The target is proteasome assembly chaperone 3 from the Asgard group, possibly a single domain of it: MEEPTLNTSLEVDGQKYHITAVFLENAVSIFIYDETPRLGTLAISVPGTDIMQASTLYVTGSSDAHFVRMLGERFATRIRKLVLLSISLKEISNELVMKIMQKTEQLLFEEKNEK

The starting binder is a nanobody: QVQLVESGGGPVEAGGSLRLSCAASGRSLDDYSMAWFRQAPGKEREFLSVLRWRDGSTSIADSVKGRFTMSRDPAKITVYLQMNGLKPEDTAVYYCAARVSGLRLPPTRPGGYFDWGQGTQVTVSS

The site combines the target's N-terminal residues, strand residues F23 and V28, the I79 to K81 stretch, and a helix end and loop at Q106 to E110. The binder's CDR3 makes most of the starting contacts, while CDR1 sits beside target R80. Numbering is sequential along each chain, with no antibody scheme. All complexes here are models, and the binding outcomes are predictions drawn from them. Each trial is compared with the reference, the best design so far.

## Trial 1: P110D and F114D

What do two aspartates in CDR3, P110D and F114D, do? They are predicted to be tolerated, and the start remains the reference. Binder F114 packs against target E25 to V28, I79 and K81, whereas D114 forms a salt bridge with K81. Binder P110 has no steady contact, and D110 lies near the like charge of target E25. The pose shifts, and binder D31 loses its salt bridge with target R80. Gains and losses may cancel.

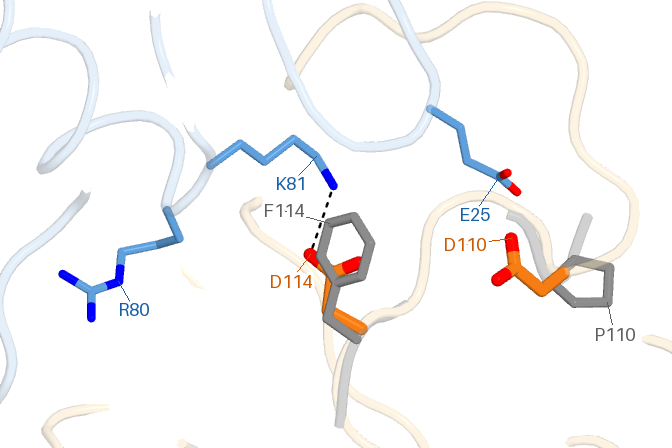
F114D and P110D near target E25, R80 and K81, with the old binder laid onto the new pose, old side chains gray, new ones orange and target residues blue. Dashes in these pictures mark polar contacts in a single prediction; a bond that most other predictions lack is treated as absent in the text.

## Trial 2: S101I and F114M

How do S101I and F114M fare in CDR3? The design ranks about the same, so neither is kept. Binder residue 101 only grazes target F109 in either form. The flexible M114 rests on target R80 and K81 in place of the ring's broader patch, while the backbone of binder G111 gains a hydrogen bond to K81, which may compensate.

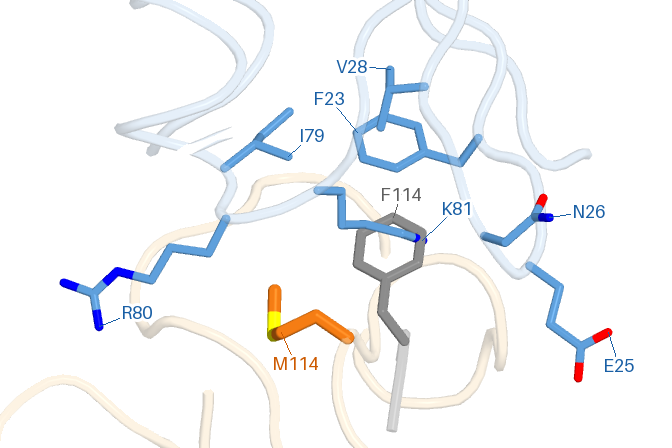
F114M among target F23, V28, I79, R80 and K81.

## Trial 3: G102D

What happens when G102D adds a side chain in CDR3? The edit is predicted to boost binding and enters the reference. Glycine and aspartate make the same backbone hydrogen bond with target E110. Meanwhile, binder R104 loses its packing on target L107, and binder F114 on target A27. These contacts do not explain the gain.

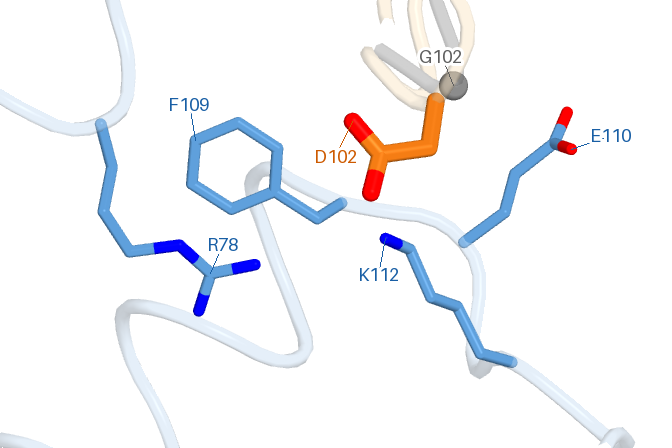
G102D beside target R78, F109, E110 and K112.

## Trial 4: L103V and F114Y

What follows from L103V and F114Y in CDR3? The design ranks far worse and is dropped. In the reference, binder L103 lies against target F23 and F109, and binder F114 covers a patch including target V28 and I79. The variant cannot be placed reliably. A shorter valine may leave a gap, or the tyrosine hydroxyl may be costly to bury, but neither edit is isolated.

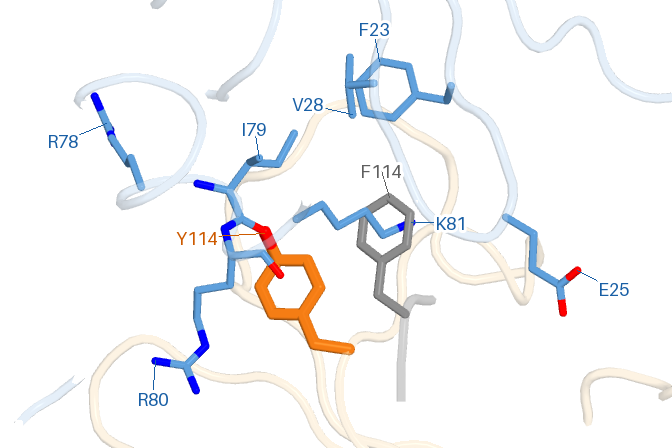
F114Y near target F23, E25, V28, I79 and K81.

## Trial 5: V100L and R109N

How does CDR3 respond to V100L and R109N? The pair is predicted to be advantageous, and both are carried forward. Binder V100 touches target R80, and the longer leucine also reaches I79. Binder R109 only brushes target E2 in the reference, whereas N109 hydrogen-bonds to the backbone of target E3 and rests on P4. Elsewhere CDR3 gains packing on target F23, I79 and L107, though binder Y32 loses its contact with R80. Fuller hydrophobic packing plausibly helps, with credit going to the pair.

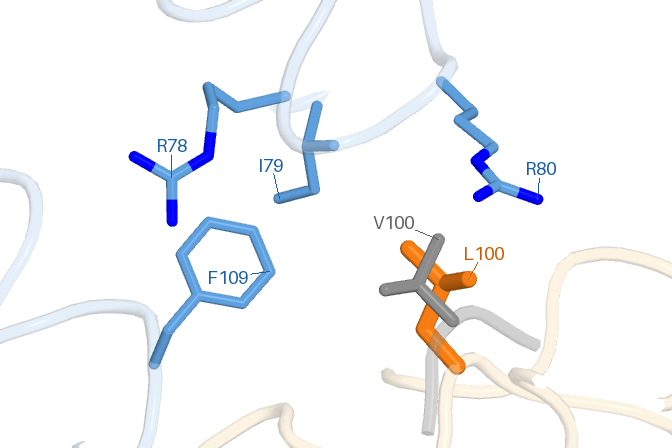
V100L beside target R78, I79, R80 and F109.

## Trial 6: P110R and G111A

What comes of the adjacent CDR3 edits P110R and G111A? The result ranks better and becomes the reference. Binder R110 lies against target M1, where proline had no steady partner, and binder A111 settles on target P4, which glycine only skimmed. Binder L105 and N109 give up their packing on P4. Together, the edits may fit the target's N-terminus more closely.

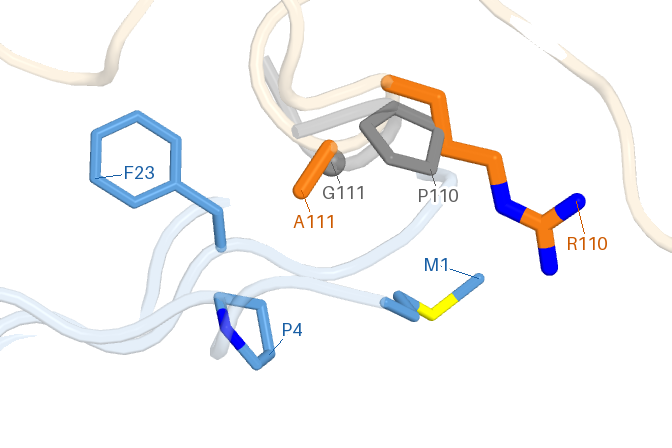
G111A and P110R with target M1, P4 and F23.

## Trial 7: Y32E

What does Y32E do in CDR1? It is predicted to diminish binding, so tyrosine stays. In the current reference, binder Y32 packs against target R80. Glutamate forms a salt bridge with that arginine, but binder D31 loses both its own bridge and its packing there. The neighbouring acids probably compete for one partner, so the ring is lost with little in return.

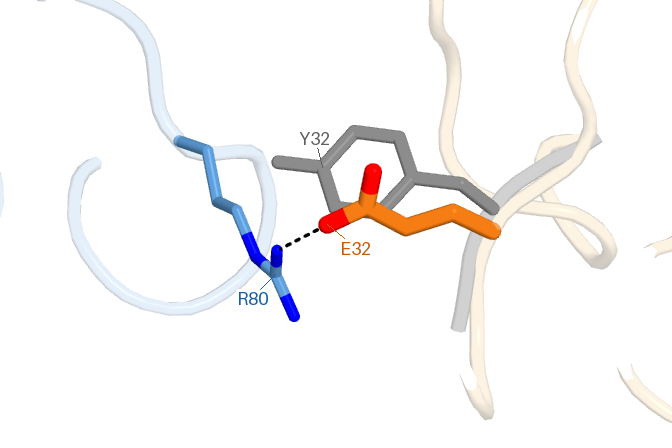
Y32E next to target R80.

## Trial 8: S28P and P107V

How do S28P in CDR1 and P107V in CDR3 affect the design? They are predicted to be tolerated, and the reference stands. Neither position holds a steady target contact before or after, which likely explains the level result.

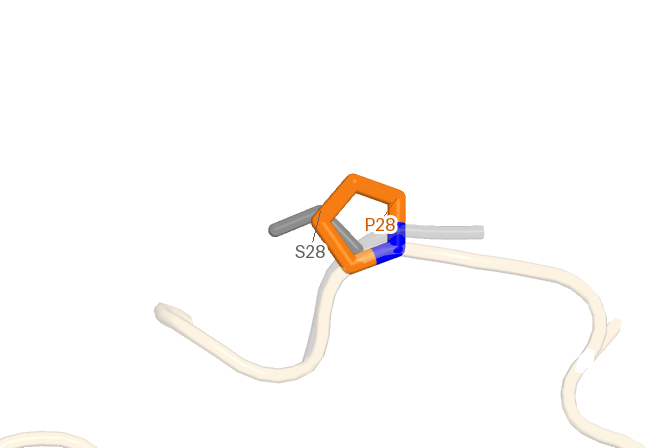
S28P, with no target residue close enough to draw.

## Trial 9: M34L

What about M34L in CDR1? The ranking is essentially unchanged, and the edit is not kept. One hydrophobic side chain replaces another, and neither steadily touches the target.

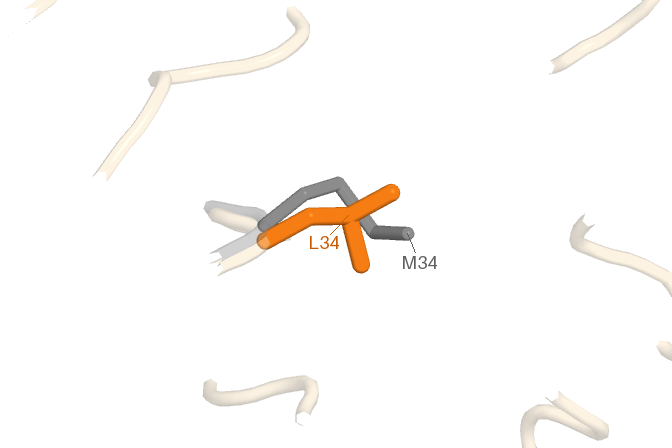
M34L, with no target residue within drawing range.

## Trial 10: L103P and N109F

Where do the CDR3 edits L103P and N109F lead? They are predicted to be severely damaging and are discarded. In the reference, binder L103 contacts target F23, I79 and F109, while binder N109 hydrogen-bonds to the backbone of target E3. No dependable pose emerges for the variant. Proline shortens the side chain and constrains the backbone, and a phenyl ring cannot replace an amide's hydrogen bond, so either could be responsible.

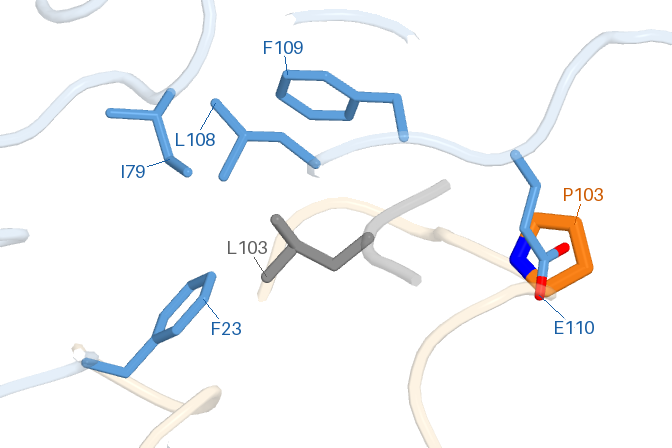
L103P, laid onto the earlier design's pose, near target F23, I79, L108 and F109.

## Trial 11: D102Y and P106F

What do two aromatic edits in CDR3, D102Y and P106F, bring? The design ranks worse, and the reference holds. Binder Y102 keeps the aspartate's packing on target F109 and its backbone hydrogen bond with E110. Binder P106 grazes target E2, whereas F106 finds no steady partner. Binder L100 loses target F109, and binder R104 gains target L108. This trial alone cannot assign the loss.

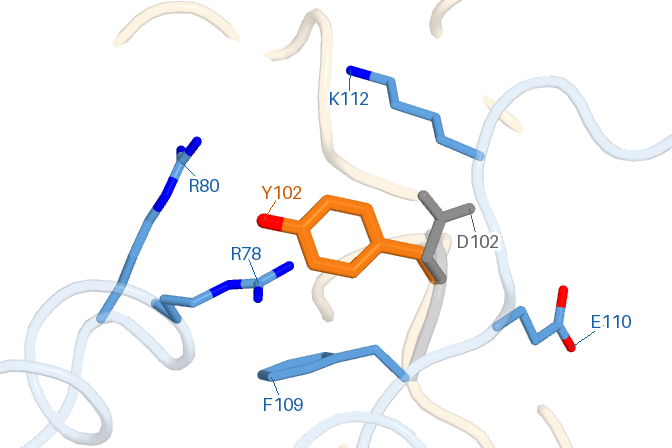
D102Y near target R78, R80, F109, E110 and K112.

## Trial 12: D102Y

And D102Y alone? It is predicted to be tolerated, and aspartate stays in the reference. The position keeps its contacts, and binder L100 again loses target F109. The previous loss therefore points to P106F, alone or in combination, perhaps because proline helps shape the loop.

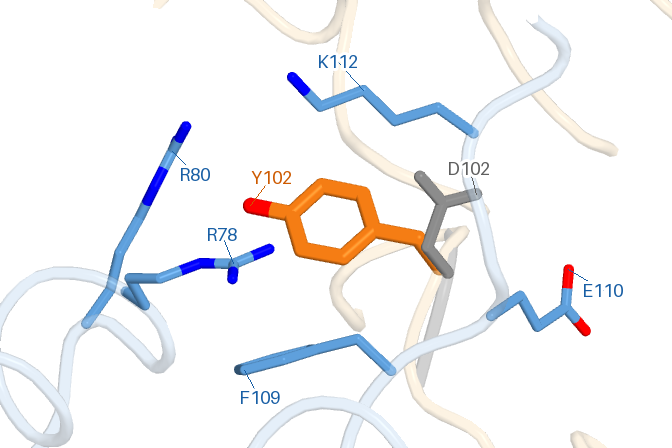
D102Y with target R78, R80, F109, E110 and K112.

## Trial 13: R27G and L103R

What is the effect of R27G in CDR1 with L103R in CDR3? The pair is predicted to diminish binding sharply and is not kept. Removing binder R27 should ease repulsion from target R80, but L103R puts a charge where leucine meets target F23, I79 and F109. That mismatch is the likelier cause, though the edits are not separated and the variant's pose is uncertain.

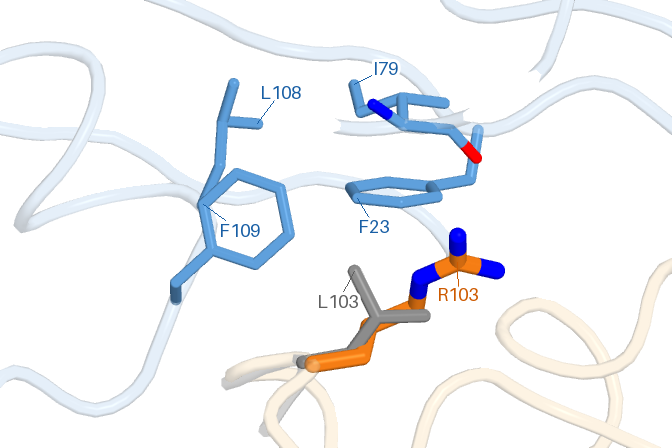
L103R among target F23, I79, L108 and F109.

## Trial 14: L105G and F114V

How do L105G and F114V play out in CDR3? The variant ranks far worse and is set aside. In the reference, binder L105 touches target L6 and F23, and binder F114 covers target F23, V28, I79 and K81. The variant has no reliable pose, but shrinking both side chains probably removes too much hydrophobic contact.

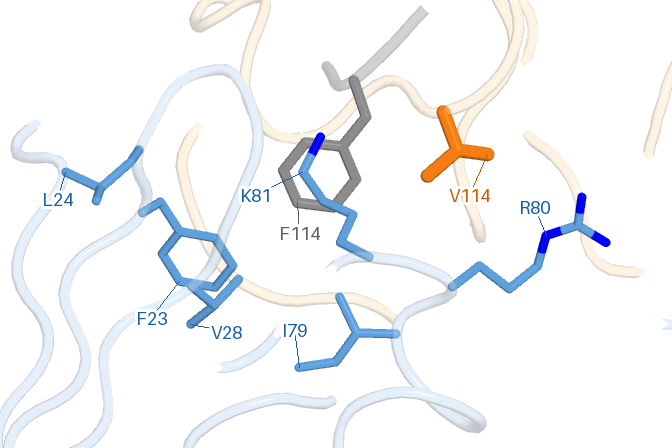
F114V near target F23, V28, I79 and K81.

## Trial 15: R104K and N109D

What do R104K and N109D change in CDR3? They are predicted to be strongly damaging, and the reference stays. Binder K104 keeps the hydrogen bonds to the backbone of target Q106 and L108, but loses arginine's bond to target F109 and its packing on L107. Binder D109 loses the hydrogen bond to target E3 and sits near the like charge of E2. Both the lost bonds and the repulsion may contribute.

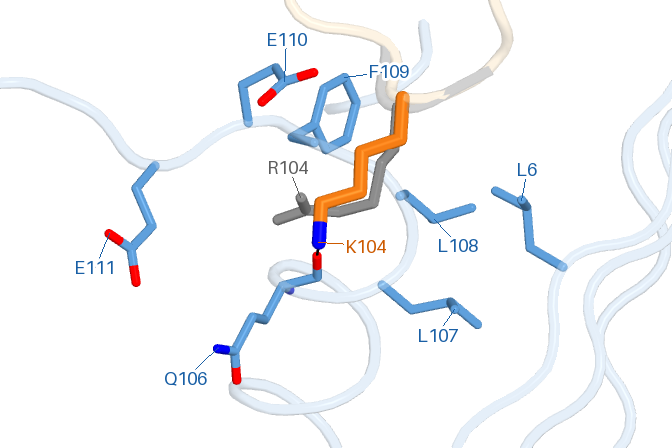
R104K beside target Q106, L107, L108, F109 and E110.

## The final design

The best design comes from trial 6 and carries V100L, G102D, R109N, P110R and G111A: QVQLVESGGGPVEAGGSLRLSCAASGRSLDDYSMAWFRQAPGKEREFLSVLRWRDGSTSIADSVKGRFTMSRDPAKITVYLQMNGLKPEDTAVYYCAARLSDLRLPPTNRAGYFDWGQGTQVTVSS

It ranks far better than the start, and its interface is predicted with moderate confidence.

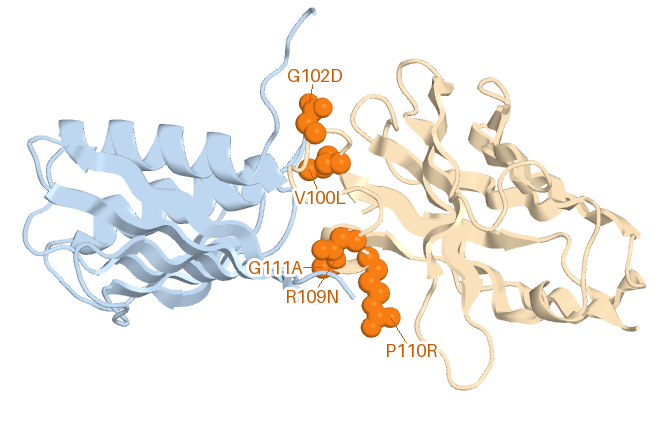
The whole final complex, with the target pale blue, the binder pale orange and side chains that differ from the start as orange spheres.

## What this target wants

The predictions favor a hydrophobic CDR3 face, made of binder L100, L103, L105 and F114, over target F23, I79 and F109. Every variant replacing L103 ranks far worse, although each carries a second edit. Binder position 114 seems less strict, since designs with methionine or aspartate there hold level.

Around this face, they favor binder R104 and N109 for hydrogen bonds to the target backbone, and binder R110 with A111 against target M1 and P4. Binder position 102 accepts aspartate or tyrosine, with aspartate ranking above glycine. In CDR1, acidic D31 and aromatic Y32 suit target R80.

The predictions argue against shrinking or charging binder L103, trimming L105 and F114 together, or adding a competing acid at position 32. They also disfavor R104K paired with N109D beside the target's acidic N-terminus, and probably P106F.